The target is a bacterial 4Fe-4S ferredoxin: MAEKLWEGIPRSEIPWYPTINLDLCNGCQSCIDTCPGDVYDWDEALGHPIVARPENCVVYCMGCAKGCPEEAITFPNKDEIVALVKQLRVKYAVS

The starting design is an 86-residue minibinder: SKNMLRRIVLLKRYYFEIFREDVDRLERERGLSSKIIEARRLISKLLSMVDELERKDFSEREMERRLEEIEMLEHILLRLIEDILQ

Backbone model:
Amino acid sequence: MAEKLWEGIPRSEIPWYPTINLDLCNGCQSCIDTCPGDVYDWDEALGHPIVARPENCVVYCMGCAKGCPEEAITFPNKDEIVALVKQLRVKYAVS
Amino acid sequence: SKNMLRRIVLLKRYYFEIFREDVDRLERERGLSSKIIEARRLISKLLSMVDELERKDFSEREMERRLEEIEMLEHILLRLIEDILQ
Repeated sequence: MAEKLWEGIPRSEIPWYPTINLDLCNGCQSCIDTCPGDVYDWDEALGHPIVARPENCVVYCMGCAKGCPEEAITFPNKDEIVALVKQLRVKYAVS
Repeated sequence: SKNMLRRIVLLKRYYFEIFREDVDRLERERGLSSKIIEARRLISKLLSMVDELERKDFSEREMERRLEEIEMLEHILLRLIEDILQ
């Protein structure tokens, strides 16, 4: 498969994607309905989302977390991701 | 498809609202600066462009053209926010 890029950076080098706390999740599926990136599958047997394609998550997007009524979705520290992205921009000679 | 484009518009709204919250937090933490003022203006402009796409029934071609315009400004906003966060 060709390497997926975000802003000229290999997407695989940016650990930006949601984590679901299944103890809090109520199974409403709003995260799946909201996400345009096709990040999620649905586990029919257990009634909760699966982060199936984490690298489809748009870097810095948190729309699913904002829409989660149980606040079950978290993302990495944005300041740390920004610092990493700045290092990667230098590594890959992107502006 | 228009359905895919409408989902992209919704993503853009969430994305820009997240950045507005970041700018609000950074102003509270660090005070007002020229970069924060510029970021607020750009976010307001981008949210207005999103509002128009959500309110009006544009053709698919016109929606794509407007989203390209949004994406050009979005790249500028992205770099500005990253500079402020450092």

The site on the ferredoxin includes loops bearing Pro36, Tyr60 and Cys61, an acidic Glu7, and helices carrying Lys66, Lys78, Asp79, Lys86 and Arg89. The binder meets it with helices 1 and 3. All structures and binding effects here are computed, not measured. Each mutant is made from, and compared with, the best design so far, called the template.

Would the E82R mutant be preferred over the template for engaging the target? No, the template is predicted to bind far better. Binder Glu82, on helix 3, forms a salt bridge with target Arg89 and a hydrogen bond with target Tyr60. The mutant cannot be placed reliably on the ferredoxin, plausibly because arginine brings positive charge to an already basic patch.

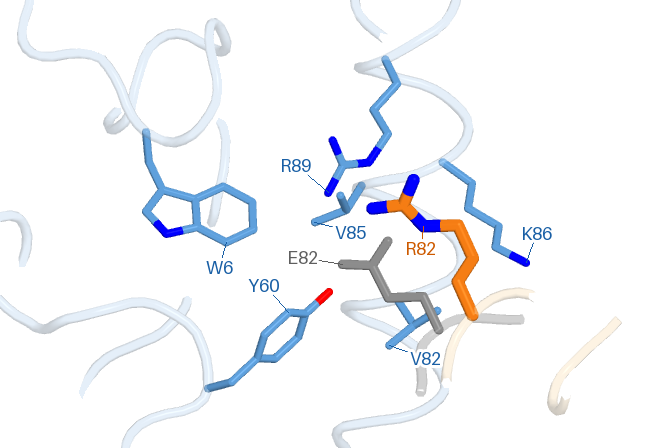
E82R overlaid on the template's pose, with the old side chain gray, the new one orange, and target residues including Tyr60, Lys86 and Arg89 blue. Here and below, any dashes link polar atoms that lie close in one sampled model; some don't hold up in repeat predictions, and the text doesn't count them.

Would you expect R7H with F19L to loosen the binder's hold? Yes, the predicted hold loosens greatly. On helix 1, binder Arg7 only grazes target Ile32, Asp33 and Cys35, while binder Phe19 rests against target Tyr60. No dependable complex emerges, so the two mutations' effects cannot be separated.

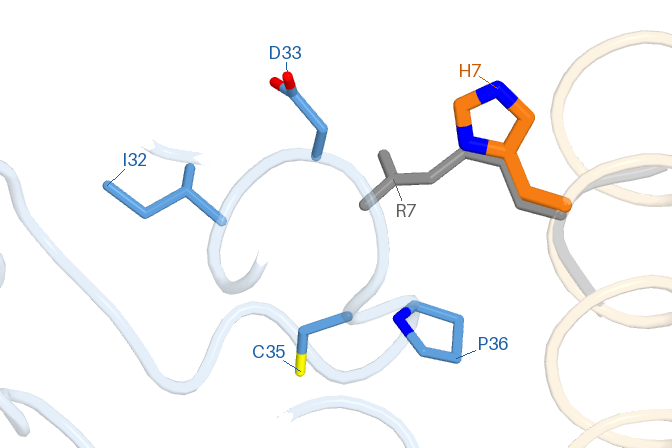
R7H overlaid on the template's pose, near target Ile32, Asp33, Cys35 and Pro36.

After E82Y, how well does the binder bind? Far less well, by prediction. Tyrosine is bulky and cannot replace glutamate's charge pairing with target Arg89, which may be why the mutant finds no convincing position.

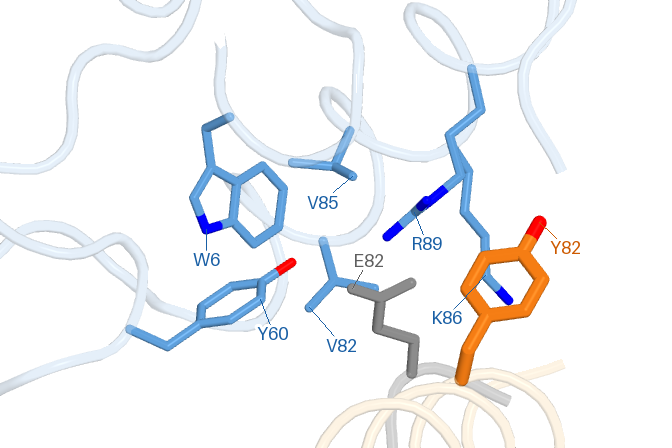
E82Y overlaid on the template's pose, near target Tyr60, Lys86 and Arg89.

Is E82I predicted to enhance affinity, reduce it or leave it alone? It sharply reduces computed affinity, again without a reliable complex. Isoleucine might suit the neighboring target Val82, but like arginine and tyrosine it offers target Arg89 no negative charge.

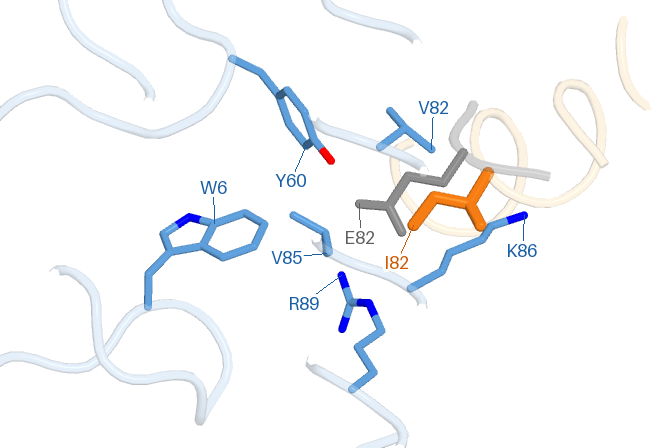
E82I overlaid on the template's pose, near target Val82, Val85 and Arg89.

With I18G, does the modelled binder become less sticky toward the target? No, it is predicted to become far stickier. Binder Ile18, on helix 1, lies against target Met62 and Lys66, whereas glycine merely brushes target Lys78. Binder His75 gains a hydrogen bond to the backbone of target Ser95, and binder Glu82 trades its hydrogen bond to target Tyr60 for packing against target Lys86 and Arg89. Removing bulk may let both helices settle more favorably. I18G joins the template.

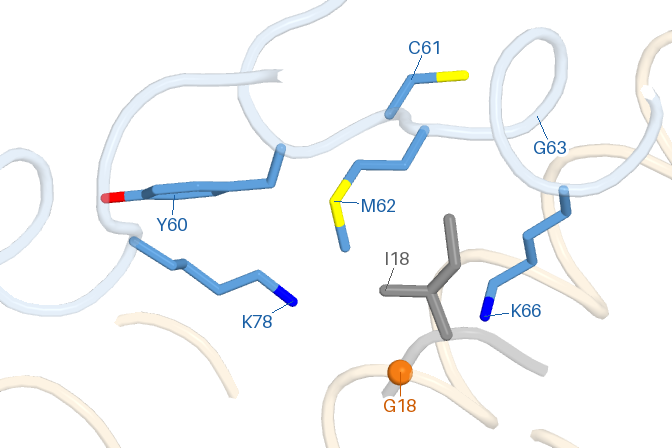
I18G beside target Met62, Lys66 and Lys78.

Is the R7K mutant a stronger predicted binder than the template? No, the two are about equivalent. Binder Arg7 now donates a hydrogen bond to the backbone of target Asp33, and lysine does the same, so either long, positive side chain appears adequate. The template keeps arginine.

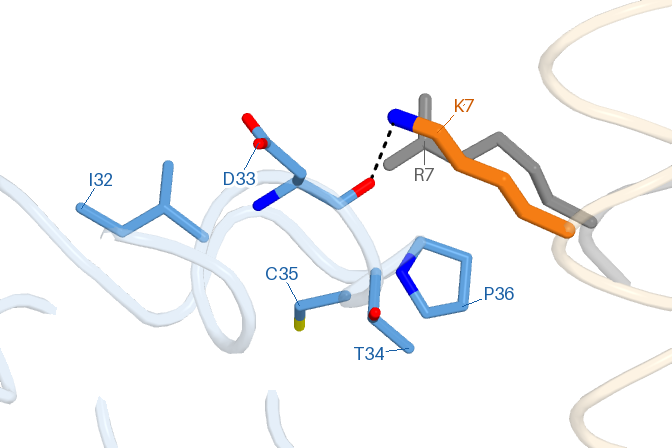
R7K beside target Asp33 and Pro36.

Would the L78V mutant be preferred over the template? No, the template is predicted to bind better. Binder Leu78, on helix 3, nestles against target Trp6, Glu7 and Tyr60. Valine keeps the aromatic partners but loses the glutamate, and binder His75 loses its bond to target Ser95. Leucine's longer reach probably helps seat this helix.

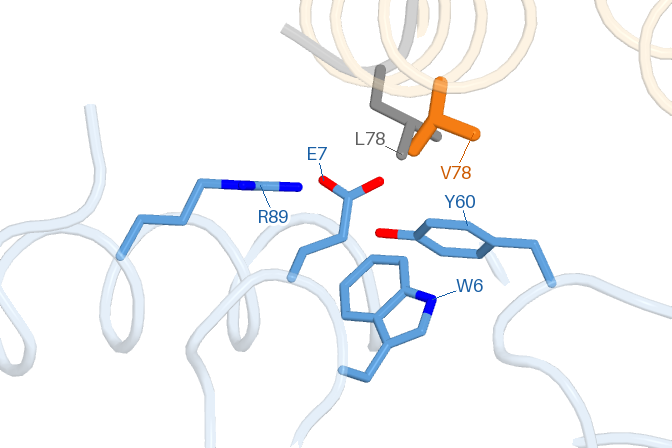
L78V beside target Trp6, Glu7 and Tyr60.

Would you expect R25H to loosen the binder's hold? Yes, the computed hold is much looser. Binder Arg25, on helix 1, forms a salt bridge with target Asp79, while histidine makes no lasting contact. Shorter and mostly uncharged, it is presumably a poor partner for that aspartate.

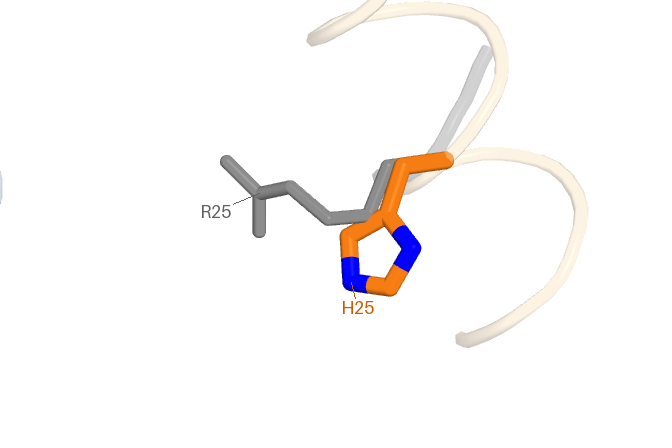
R25H with the old binder overlaid on the new pose and no target residue near enough to draw.

After L11Q, how well does the binder bind? Better than before, according to the prediction. Binder Leu11, on helix 1, touches target Thr34, Pro36 and Cys61. Glutamine keeps the proline and cysteine contacts, and binder Arg7 gains packing against target Pro36. A polar side chain may suit this loop surface, but no new hydrogen bond appears, and the contacts do not clearly explain the gain. L11Q is carried forward.

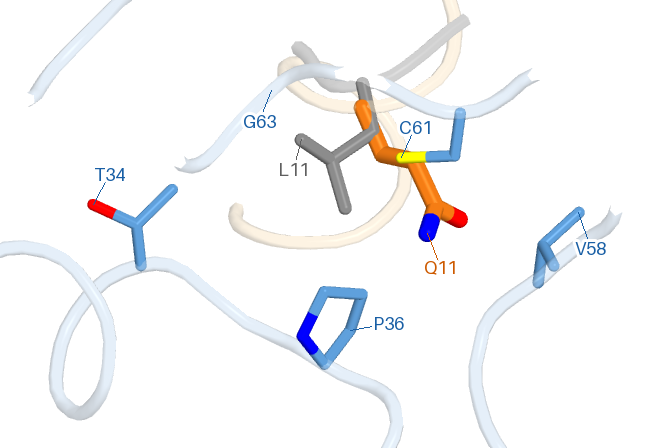
L11Q beside target Thr34, Pro36 and Cys61.

On this template, is E82Y predicted to be affinity-enhancing, affinity-reducing or neutral? It is computed to be strongly affinity-reducing. Binder Tyr82 hydrogen-bonds to target Tyr60 and lies against target Val82, Val85, Lys86 and Arg89, but glutamate's salt bridge to that arginine is gone. Added packing apparently cannot repay the loss.

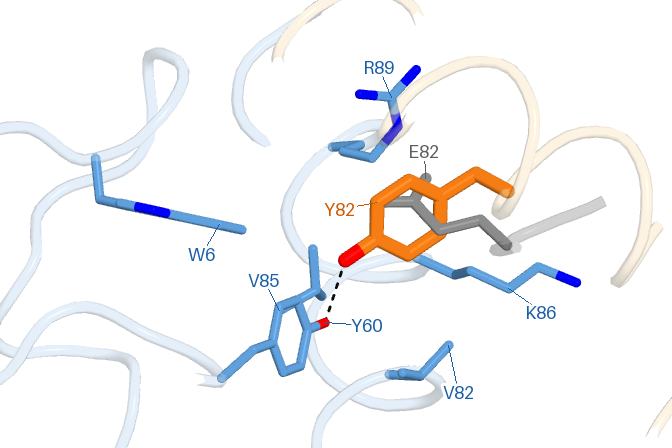
E82Y beside target Tyr60, Val85 and Arg89.

With R7E and R79Q together, does the modelled binder become less sticky? Yes, it is predicted to be far less sticky. Binder Arg7 bonds to the backbone of target Asp33 and touches target Pro36. On helix 3, binder Arg79 bonds to the backbone of target Ser95 and leans on target Arg89 despite their like charges. Neither replacement keeps a steady contact, and binder Met4 and Ile8 also leave target Pro36. Either mutation, or both, could be responsible.

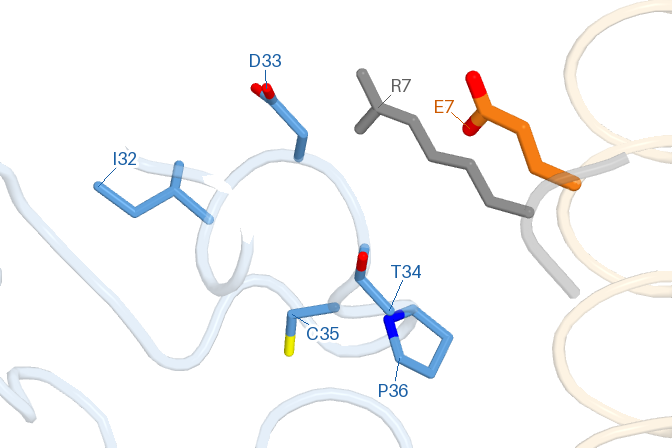
R7E beside target Asp33 and Pro36.

Is the Y15L mutant expected to be a stronger binder than the template? No, it comes out roughly equal. Binder Tyr15, on helix 1, contacts target Tyr60 and Cys61 and hydrogen-bonds to the backbone of target Val59. Leucine retains only the packing against target Tyr60, which suggests that this nonpolar contact matters more than the hydrogen bond. Tyrosine stays.

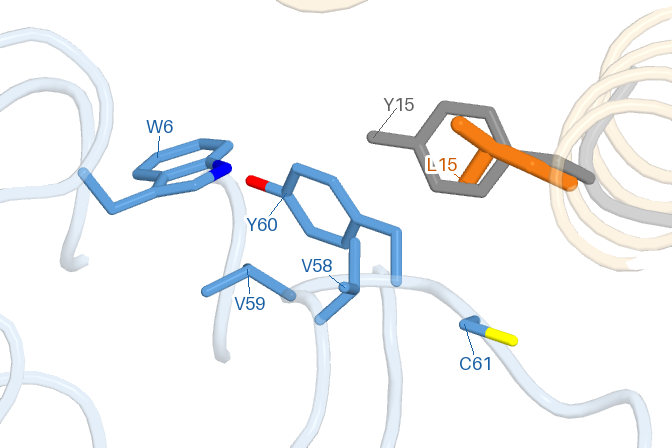
Y15L beside target Val59, Tyr60 and Cys61.

Would the D22A mutant be preferred for engaging the target? No, the template binds far better in the prediction. Binder Asp22, on helix 1, sits against target Lys78 and forms a salt bridge with it. Alanine cannot make that bridge, and the mutant has no trustworthy placement, so the pair may act as an anchor.

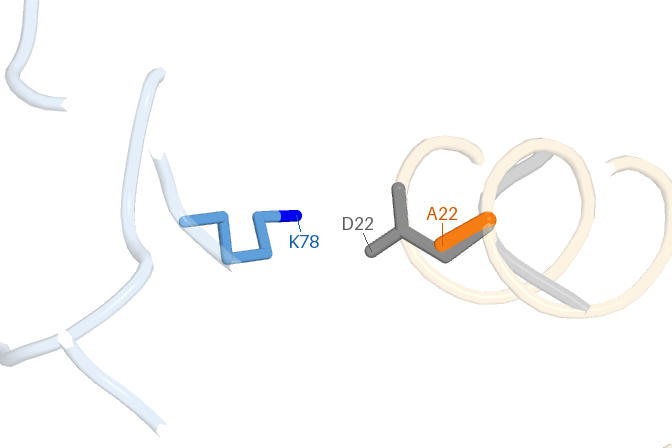
D22A overlaid on the template's pose, near target Lys78.

Would you expect Q86E to loosen the binder's hold? No, the predicted hold is about unchanged. Binder Gln86, at the end of the chain, only skims target Lys86, and so does glutamate. An opposite charge nearby does not guarantee a salt bridge, perhaps here because the terminus is mobile. Glutamine stays.

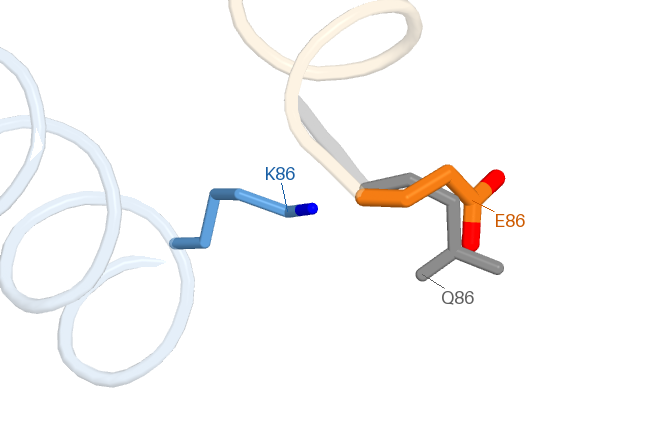
Q86E beside target Lys86.

After R7K with L26K, how well does the binder bind? It is predicted to bind better. Binder Lys7 keeps the backbone bond to target Asp33 but loses arginine's packing against target Pro36. Farther along helix 1, binder Leu26 has no steady partner, whereas Lys26 forms a salt bridge with target Asp79. Binder Asp83 and Gln86 also gain polar contacts with target Lys86. Since R7K alone is neutral on an earlier template, L26K is the likelier cause, though it is not tested alone. Both enter the template.

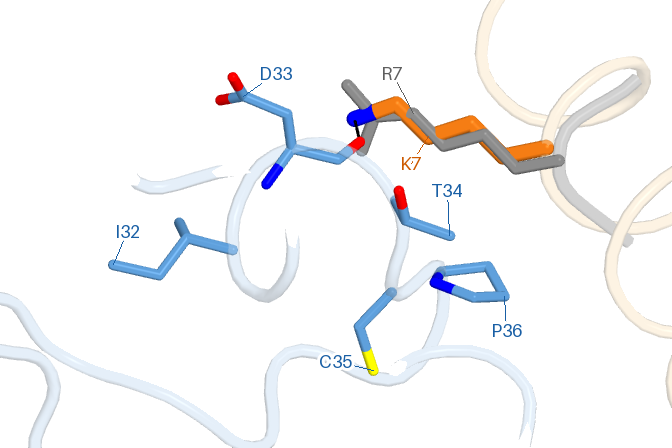
R7K beside target Asp33, Thr34 and Pro36.

Is the E21K mutant a stronger predicted binder than the template? No, it is about equivalent. Binder Glu21, on helix 1, forms a salt bridge with target Lys66, and lysine puts a like charge there instead. The contacts do not explain this tolerance, although flexible lysines may keep their charges apart in water. The template is unchanged.

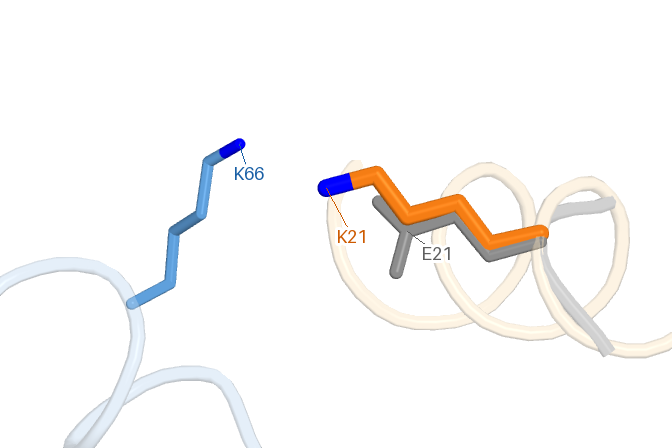
E21K beside target Lys66.

Would the Y15E mutant be preferred over the template? No, the template is computed to bind better. Binder Tyr15 now covers target Val58, Tyr60 and Cys61 and bonds to the backbone of target Val59, while glutamate hardly reaches target Tyr60. Given that leucine is tolerated, the likely problem is exchanging nonpolar packing for a charge.

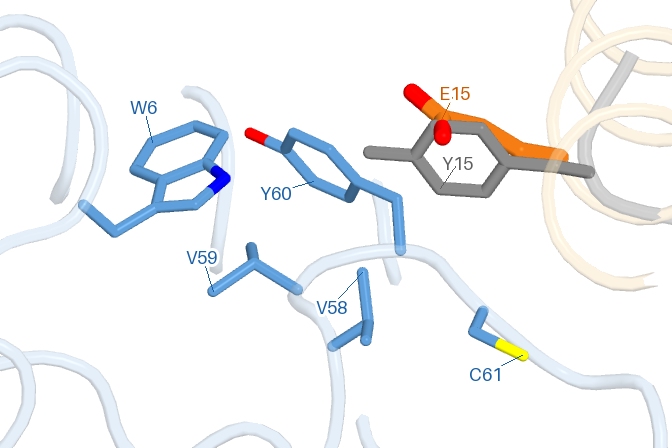
Y15E beside target Val58, Val59, Tyr60 and Cys61.

Would you expect E82Y to loosen the present template's hold? Yes, the predicted hold loosens greatly. Binder Tyr82 rests on target Val85 and Arg89, but glutamate's salt bridge disappears, as does the one from binder Asp83 to target Lys86. This basic patch seems to need an acidic partner on every template tested.

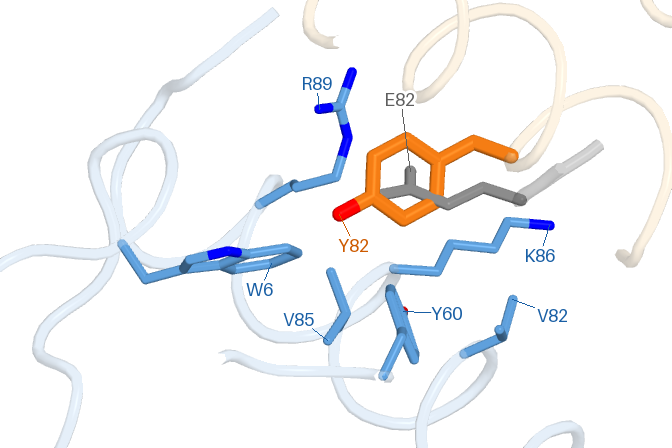
E82Y beside target Val85, Lys86 and Arg89.

The best design overall carries R7K, L11Q, I18G and L26K, and is predicted to bind far better than the start: SKNMLRKIVLQKRYYFEGFREDVDRKERERGLSSKIIEARRLISKLLSMVDELERKDFSEREMERRLEEIEMLEHILLRLIEDILQ

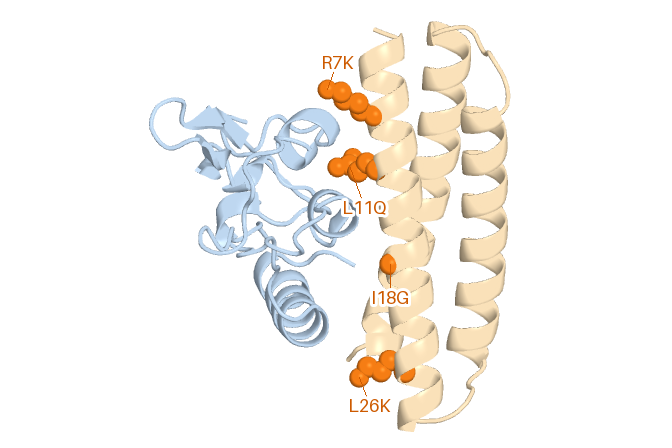
The final complex, with the target pale blue, the binder pale orange and side chains that differ from the start as orange spheres.

The predictions favor a binder that matches the charges along the target's helix from Lys78 to Arg89. That means binder Glu82 facing target Arg89, binder Asp22 facing target Lys78, and binder Arg25, probably helped by Lys26, facing target Asp79. Around target Trp6 and Tyr60, they favor leucine at binder position 78 and a packing side chain, tyrosine or leucine, at 15. Elsewhere on the binder, glycine is preferred to isoleucine at 18 and glutamine to leucine at 11, while arginine or lysine serves at 7. Binder positions 21 and 86 tolerate the changes tried.

The predictions argue against removing the binder's charges at 22, 25 or 82, even in exchange for more packing at 82, and against shortening its Leu78 or placing an acid at 15. They also disfavor R7H with F19L and R7E with R79Q, each judged only as a pair.